Side-chain recognition between a nanobody and a bacterial Mvd1 C-terminal domain-containing protein

The target, a bacterial Mvd1 C-terminal domain-containing protein or possibly one domain of it, has the sequence: MSISGSVVVWGENADIPGSSDLYGITFPDTVADIFVDYQDTILLVHRGQKQISSTVGHKLMEGHPYSSQRFEQAHRHLKEIKEILISGDLDPFVALVEREALTLHAMMMTSSPYFMLMKPNTLSIIECVWEFRRETGVPLCFTLDAGANVHLLYPRRYSEKVLQFIKNELVAYCENGQYICDQLGEGTIIS

The starting binder, a 120-residue nanobody, has the sequence: QVQLQESGGGLVQPGGSLRLSCAASGSNFIIFIMGWYRQTPGNQRELVATIDNDDNRVYADSLKGRFTISRENAENTVYLQMNSLKPEDTAIYYCKYKARNRGGRLVAYWGQGTQVTVSS

Modelled complex:
């Protein structure tokens, strides 16, 4: 697969401190085939999920007690994702994606003033994803935006297994059972 | 521990109706979601309907309009009203409760299943 003209940018639906560094990081010439048409399925825990805008993320780092550690982590993660995109090793990919998502919400919970955007169903989905991955070995992971909704990321070849999991287990946590199937493309950020 | 007991299955003619019930017994749990699943031979269990503590109801698309899920909180009981039954609804129907145990972990509990057969 060629990455010419393709940019994977972490956290497009969430504000990530240090996002300006993404333009300074050149993605590898060849991205491992496993990432081609990587699936992004959005579980709608709350359909009004944009109650708190993306501007919250931009202001999140102002005066935050852990801002410098977060910047250091983000820089390190950007270097790691480059290596992962070349290797196609999904174990570190899953860990990095989920750590980025959870770190973003941890920053919200430790800011001044502190707040939480996850809802109880967001947490239930996360636990279900961990159990499913443990039981099946499918490299399904989640990411989170600045809201309650959950993005499920997975290789295209696992779509049938993951969609069955969504339809049988995860829709119960979605408002009106709703979800949106999409895929990662040019300009999409991976956080 | 939670024990689940289904009832109300049986043989019915096409176009007929059945009402399934599932009662939970036991202690030291907080029920989060109650639901119904069904399974035909050689296939995975598939979702029929769920209901949560806020009465948010989810139905499988193929069953929309024919089945209604409801609950009775005082007795930890969930019901599935099945109308306009078709031969393809023939399956073993299982109730499933998702509850948080004393450690806060989300745990699934399953009934033993009840057979529904739709044939002339």
């Amino acid at each position: 697969m060629s990455i010419s003209g393709s940019v994977v940018v972490w956290g497009e639906n969430a504000d990530i401190p240090g996002s300006s560094d993404l333009y300074g990081i050149t993605f590898p010439d060849t991205v491992a085939d496993i990432f081609v048409d990587y699936q992004d399925t959005i579980l709608l825990v709350h359909r009004g999920q944009k109650q708190i805008s993306s501007t919250v993320g931009h202001k999140l780092m102002e005066g935050h007690p852990y801002s410098s550690q977060r910047f250091e982590q983000a820089h390190r993660h950007l270097k790691e994702i480059k290596e992962i995109l070349i290797s196609g090793d999904l174990d570190p990919f899953v860990a990095l994606v989920e750590r980025e998502a959870l770190t973003l919400h941890a920053m919200m919970m430790t800011s001044s003033p502190y707040f939480m955007l996850m809802k109880p169903n967001t947490l239930s989905i996360i636990e279900c994803v961990w159990e499913f991955r443990r039981e099946t070995g499918v490299p399904l992971c989640f990411t989170l935006d600045a809201g309650a909704n959950v993005h499920l990321l997975y290789p295209r070849r696992y779509s049938e297994k993951v969609l069955q999991f969504i339809k049988n287990e995860l829709v119960a946590y979605c408002e009106n059972g709703q979800y949106i199937c999409d895929q990662l493309g040019e300009g999409t950020i991976i956080s | 521990q939670v024990q689940l007991q289904e009832s109300g299955g049986g043989l019915v003619q096409p176009g007929g109706s059945l009402r399934l019930s599932c009662a939970a017994s036991g202690s030291n749990f907080i029920i989060f979601i109650m639901g119904w699943y069904r399974q035909t031979p050689g296939n995975q269990r598939e979702l029929v309907a769920t209901i949560d503590n806020d009465d948010n109801r989810v139905y499988a698309d193929s069953l929309k309009g024919r089945f209604t899920i409801s609950r009775e909180n005082a007795e930890n009981t969930v019901y599935l009203q099945m109308n306009s039954l078709k031969p393809e609804d023939t399956a073993i129907y299982y109730c499933k409760y998702k509850a948080r145990n004393r450690g806060g972990r989300l745990v699934a509990y399953w009934g033993q299943g009840t057979q529904v057969t739709v044939s002339s």

The site takes in two helical stretches of the target, Asn121 to Cys128 and Gln164 to Tyr173, and the loop from Cys174 to Gly177. Residues are numbered sequentially along each chain, without an antibody numbering scheme. All structures and binding outcomes here are computed, and none is measured. Each trial makes one or more swaps in the parent, the best binder so far, and is compared with it. The first parent is the starting design, which has no reliably modelled pose on the target.

The first trial combines N56G and V58T in CDR2 with G104S in CDR3, and predicted binding is reduced. The swaps remove an amide side chain, make a hydrophobic one more polar and restrict a flexible glycine position. Neither parent nor variant settles convincingly on the target, so contacts cannot explain the loss. The starting design remains the parent.

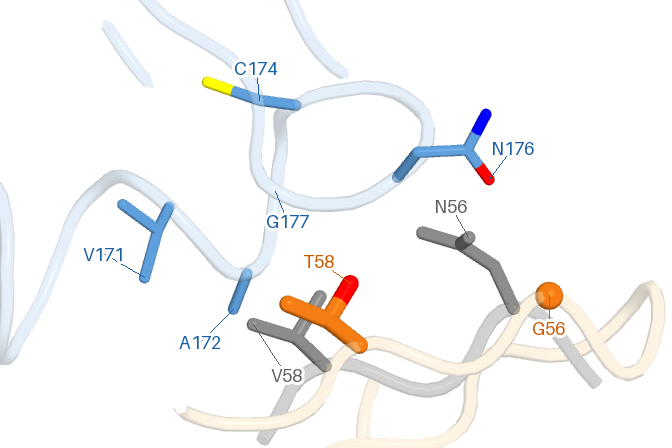
V58T and N56G are shown with target Val171, Ala172, Cys174, Asn176 and Gly177, with old side chains in gray, new ones in orange and target residues in blue. The close-ups each come from a single predicted structure, whose polar contacts are dashed; the text goes by what most predictions agree on, which may be fewer bonds.

With L106A, in CDR3, predicted affinity rises. A credible pose now emerges, in which the small Ala106 grazes target Glu127. Trimming the leucine may help this version of the loop settle against the helix, although there are no dependable earlier contacts for comparison. The swap is carried forward.

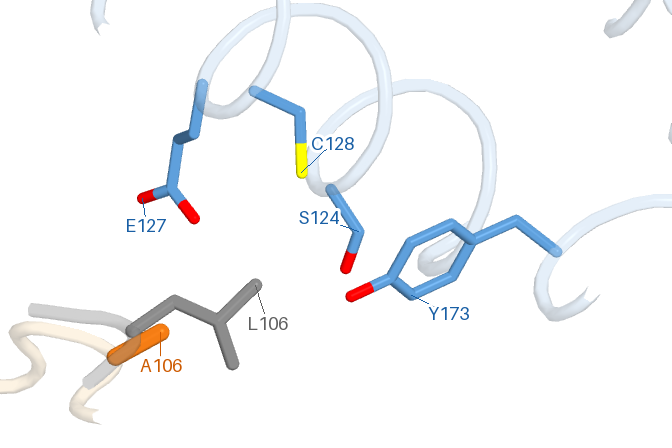
L106A is shown with target Ser124, Glu127, Cys128 and Tyr173.

The CDR1 swap F32V brings a predicted gain. Phe32 makes only light contact with target Ser124 and Tyr173, and Val32 keeps a light contact with Tyr173 alone. Binder Lys98 also loses a hydrogen bond to Tyr173. These lost contacts do not account for the gain, but the aromatic ring seems dispensable, and a compact side chain may be easier to accommodate. Val32 joins the parent.

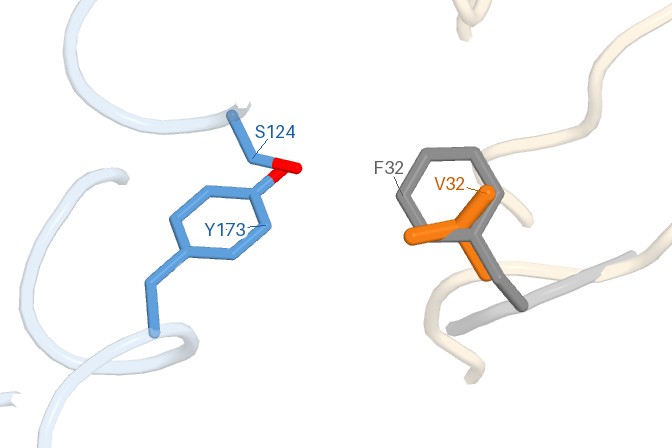
F32V is shown with target Ser124 and Tyr173.

When K98P is made in CDR3, predicted affinity falls sharply. Lys98 lies lightly against target Cys128 and Tyr173, whereas the proline variant cannot be placed with confidence. Such marginal contacts hardly explain so large a loss. Proline restricts the backbone and removes its amide hydrogen, which may disturb the loop as it stands in this parent. The swap is dropped.

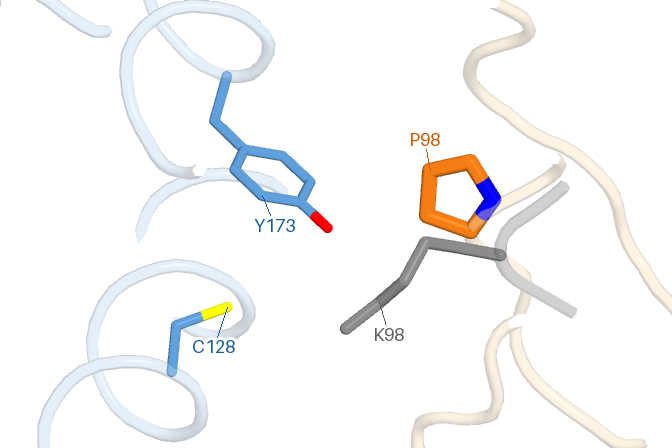
K98P is shown with target Cys128 and Tyr173.

Pairing N56S in CDR2 with K98E in CDR3 gives a large predicted loss. In the parent, Asn56 has no persistent contact and Lys98 skims target Cys128 and Tyr173; the variant has no dependable pose. A glutamate at position 98 would bring negative charge near target Glu169, so repulsion is plausible, but its effect cannot be separated from that of Ser56. Neither swap is kept.

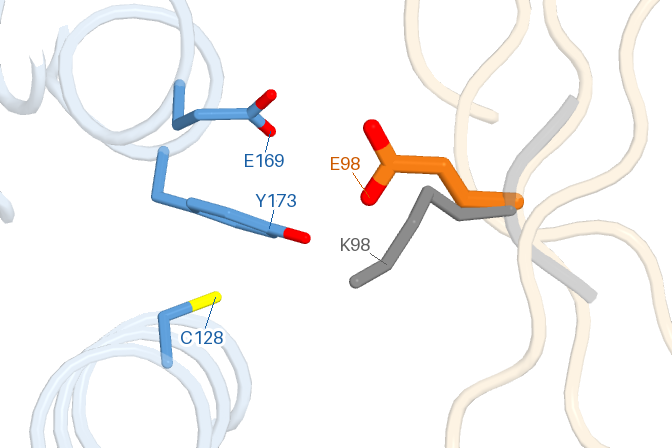
K98E, superimposed on the parent's pose, is shown with target Cys128, Glu169 and Tyr173.

The next trial makes N53S in CDR2 along with A106L and A108S in CDR3, and predicted binding is improved. Where Ala106 only grazes target Glu127, the restored leucine rests against Ser124 and forms a backbone hydrogen bond to Glu127. Binder Arg100 gains a hydrogen bond to Ser124, and framework Leu47 comes to lie against target Asn168. Positions 53 and 108 make no lasting contact before or after.

Since removing this leucine helps in the starting design, its value appears to depend on the surrounding sequence. No single swap can take the credit, and all three pass into the parent.

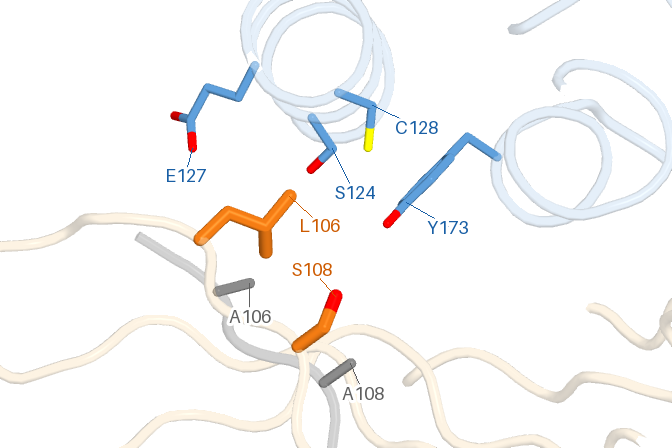
A106L and A108S are shown with target Ser124, Glu127, Cys128 and Tyr173.

With I33Y in CDR1 and K96N and K98M in CDR3, predicted affinity is much lower. In the parent, Ile33 nestles against target Ala172 and Tyr173, Lys96 forms a salt bridge with Glu169, and Lys98 brushes Cys128, Glu131, Glu169 and Tyr173. The variant has no trustworthy pose. Tyrosine may be too large for the isoleucine's place, and neutral Asn96 cannot form a salt bridge. Either could contribute, as could Met98, and the parent stands.

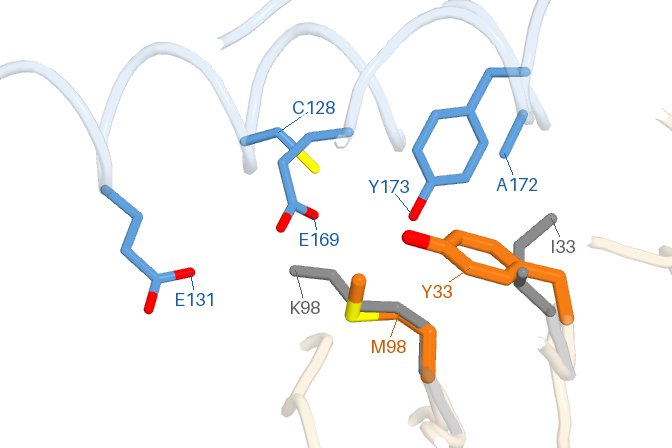
I33Y and K98M, superimposed on the parent's pose, are shown with target Cys128, Glu131, Glu169, Ala172 and Tyr173.

Combining V32F and I33M in CDR1 with L106Q in CDR3 reduces predicted binding greatly. Phe32, like the valine, only skims target Ser124 and Tyr173, and Met33 still lies against Ala172 and Tyr173. Gln106 trades the leucine's contacts for a hydrogen bond to the backbone of Ser124 and packing against Glu127. Elsewhere in the binder, Val58 gains contact with Ala172 and Lys98 a hydrogen bond to Tyr173, while Leu47 parts from Asn168.

The contacts give no clear reason for a loss this large, though it agrees with the earlier preference for valine at position 32. New hydrogen bonds need not mean a better design, and these swaps are discarded.

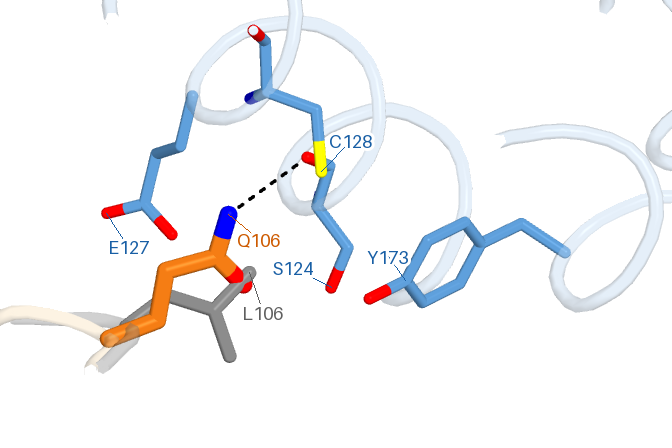
L106Q is shown with target Ser124, Glu127, Cys128 and Tyr173.

After G103Y, in CDR3, predicted binding is essentially unchanged. Neither glycine nor tyrosine holds a contact with the target. The loop seems to have room for a ring here but nothing for it to rest against, and the parent keeps Gly103.

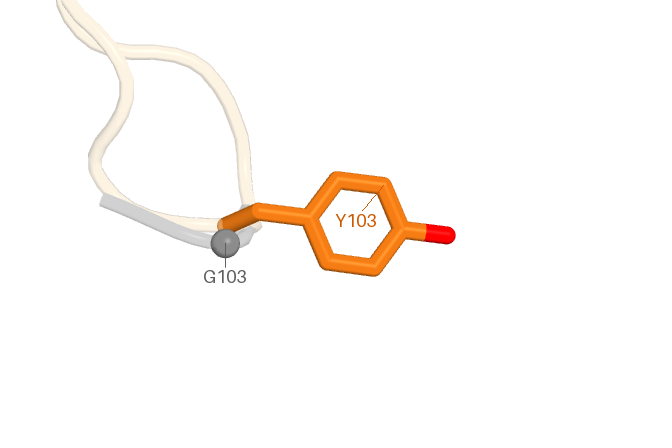
G103Y is shown with no target residue close enough to draw.

Making I33T, T50S and K96R, one in each CDR, lowers predicted affinity. Ile33 sits snugly against target Ala172 and Tyr173, and Thr50 against Ala172, but their smaller replacements keep only glancing contacts. Arg96 preserves the salt bridge with Glu169. Each of the first two swaps removes nonpolar surface, so looser packing around Ala172 is the likeliest cause, although the arginine is not tested separately. The parent is retained.

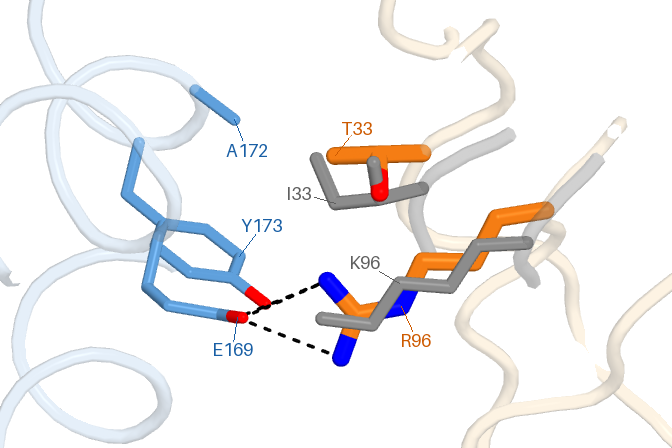
I33T and K96R are shown with target Glu169, Ala172 and Tyr173.

The CDR3 swap L106Y causes a large predicted loss. Leu106 lies against target Ser124 with a backbone hydrogen bond to Glu127, and with tyrosine the model no longer finds a convincing pose. Alanine and leucine each allow one in some parent, which suggests that the long, rigid ring fits poorly against this helix. Leu106 stays.

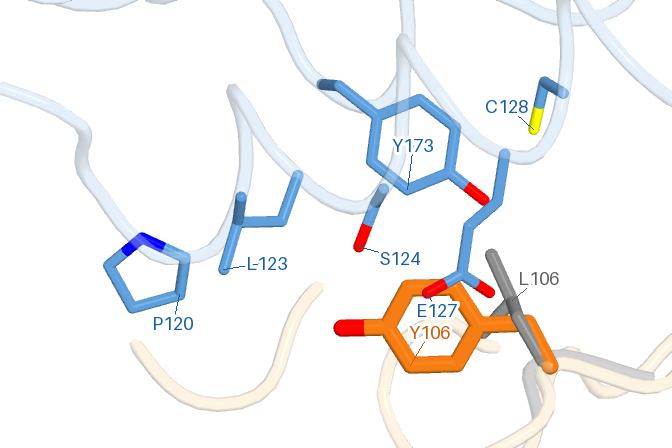
L106Y, superimposed on the parent's pose, is shown with target Pro120, Leu123, Ser124, Glu127, Cys128 and Tyr173.

With G104R, also in CDR3, predicted affinity falls. Position 104 has no lasting target contact in either form. In the variant, however, neighboring binder Arg105 lies close to target Arg134, and Leu47 loses its packing against Asn168. Replacing the glycine may reshape the loop and bring these positive charges together. The swap is not kept.

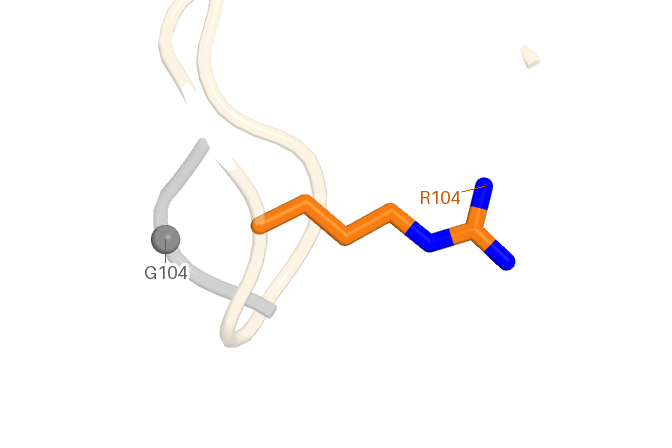
G104R is shown with the parent superimposed on the variant's pose and no target residue close enough to draw.

When K98P is paired with V107L, both in CDR3, predicted affinity is higher. Lys98 brushes target Cys128, Glu131, Glu169 and Tyr173, while Pro98 retains only the light touch on Tyr173. Position 107 makes no persistent contact with either side chain, and Leu47 gives up its packing against Asn168, so the contacts do not explain the gain.

The same proline gives a large predicted loss in an earlier parent. With Ser53, Leu106, Leu107 and Ser108 now present, it may stiffen a loop shape that suits the target. The individual effects are unresolved, and both swaps are carried forward.

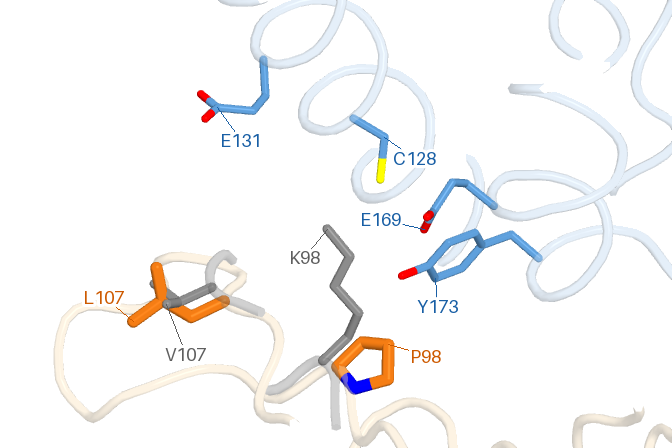
K98P and V107L are shown with target Cys128, Glu131, Glu169 and Tyr173.

The CDR2 swap T50W sends predicted affinity steeply down. Thr50 fits against target Ala172, and the tryptophan variant has no reliable pose. The indole probably needs more room than this close contact offers. Together with the looser contact made by serine, this suggests that threonine is near the preferred size, and it remains in the parent.

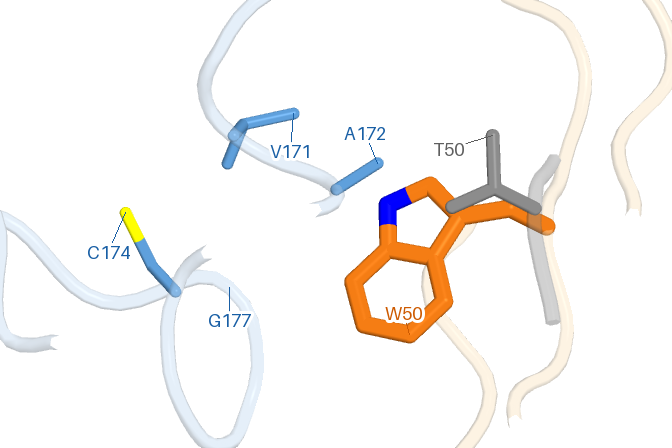
T50W is shown with target Val171, Ala172, Cys174 and Gly177.

With V32I in CDR1 and N56E in CDR2, predicted binding is strongly reduced. Ile32 grazes target Tyr173 just as valine does. Asn56, which in this parent hydrogen-bonds to the backbone of target Cys174 and Asn176, gives way to a glutamate that only brushes Glu175 and Asn176. Glutamate lacks the amide's hydrogen-bond donor and brings negative charge toward Glu175, making it the likelier cause, though Ile32 is not excluded. Both swaps are dropped.

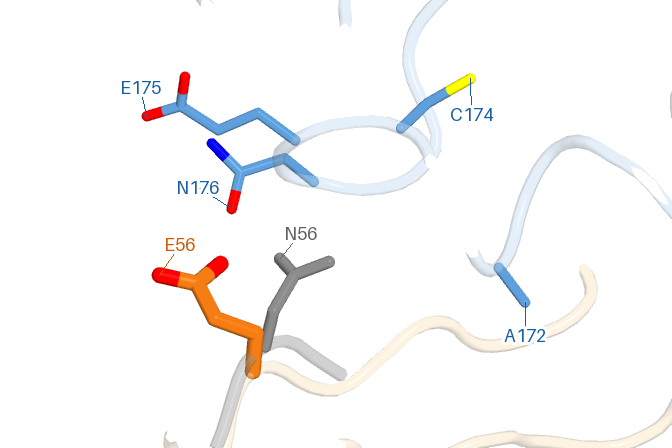
N56E is shown with target Ala172, Cys174, Glu175 and Asn176.

Making V58I in CDR2 with P98M in CDR3 produces a large predicted loss. In the parent, Val58 is seated against target Val171 and Gly177, and Pro98 lightly meets Tyr173; the variant cannot be positioned reliably. The extra carbon of isoleucine may crowd a close fit, or methionine may loosen the loop. The trial cannot distinguish these possibilities, and the parent stands.

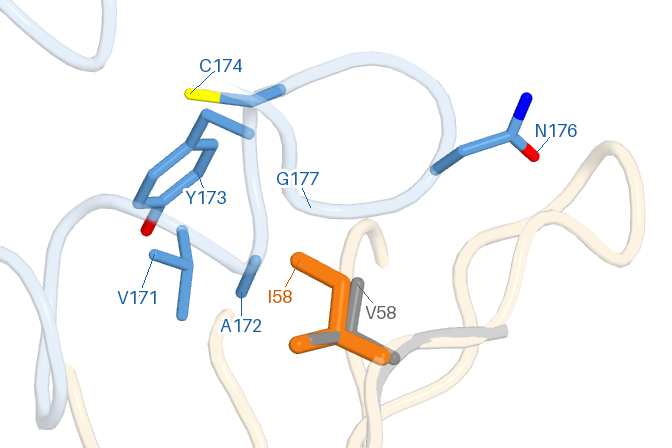
V58I, superimposed on the parent's pose, is shown with target Val171, Ala172, Tyr173, Cys174, Asn176 and Gly177.

The best design overall carries F32V, N53S, K98P, V107L and A108S, with Leu106 restored. Its predicted binding is greatly improved over the start, and its interface is modelled with moderate confidence. Its sequence is: QVQLQESGGGLVQPGGSLRLSCAASGSNFIIVIMGWYRQTPGNQRELVATIDSDDNRVYADSLKGRFTISRENAENTVYLQMNSLKPEDTAIYYCKYPARNRGGRLLSYWGQGTQVTVSS

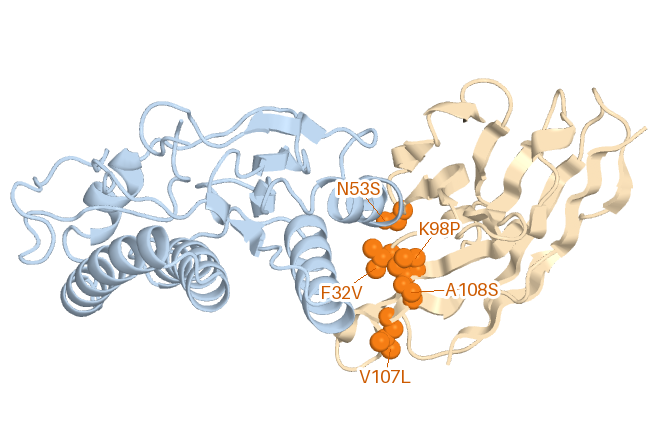
The whole final complex is shown with the target in pale blue, the binder in pale orange and the side chains that differ from the start as orange spheres.

Against this target, the predictions favor modest side chains that fit closely around the end of the helix bearing Ala172. Binder Ile33 covers target Ala172 and Tyr173, Thr50 meets Ala172, and Val58 lies against Val171 and Gly177. At the target's adjoining loop, the neutral amide of binder Asn56 hydrogen-bonds to the backbone of Cys174 and Asn176.

The target's glutamates are matched by positive charge, with binder Lys96 pairing with Glu169 and Arg100 with Glu127. Arg100 also hydrogen-bonds to Ser124, where aliphatic Leu106 rests while making a backbone hydrogen bond to Glu127. The nanobody framework contributes too: Tyr37 hydrogen-bonds to the backbone of target Asn168, Arg45 and Leu47 make backbone hydrogen bonds with that residue, and Gln44 hydrogen-bonds to Gln164. These framework residues and Arg100 are never varied, so their importance is inferred from the model alone.

The predictions also favor valine over phenylalanine at binder position 32 and glycine over arginine at 104, while proline at 98 is favored only in the later sequence, alongside Leu107. They argue against bulky aromatics at 50 and 106. Less directly, because the swaps come in groups, they argue against shrinking 33 and 50, enlarging 33 or 58, removing the charge at 96, and placing acidic side chains at 56 or 98, near the target's own glutamates.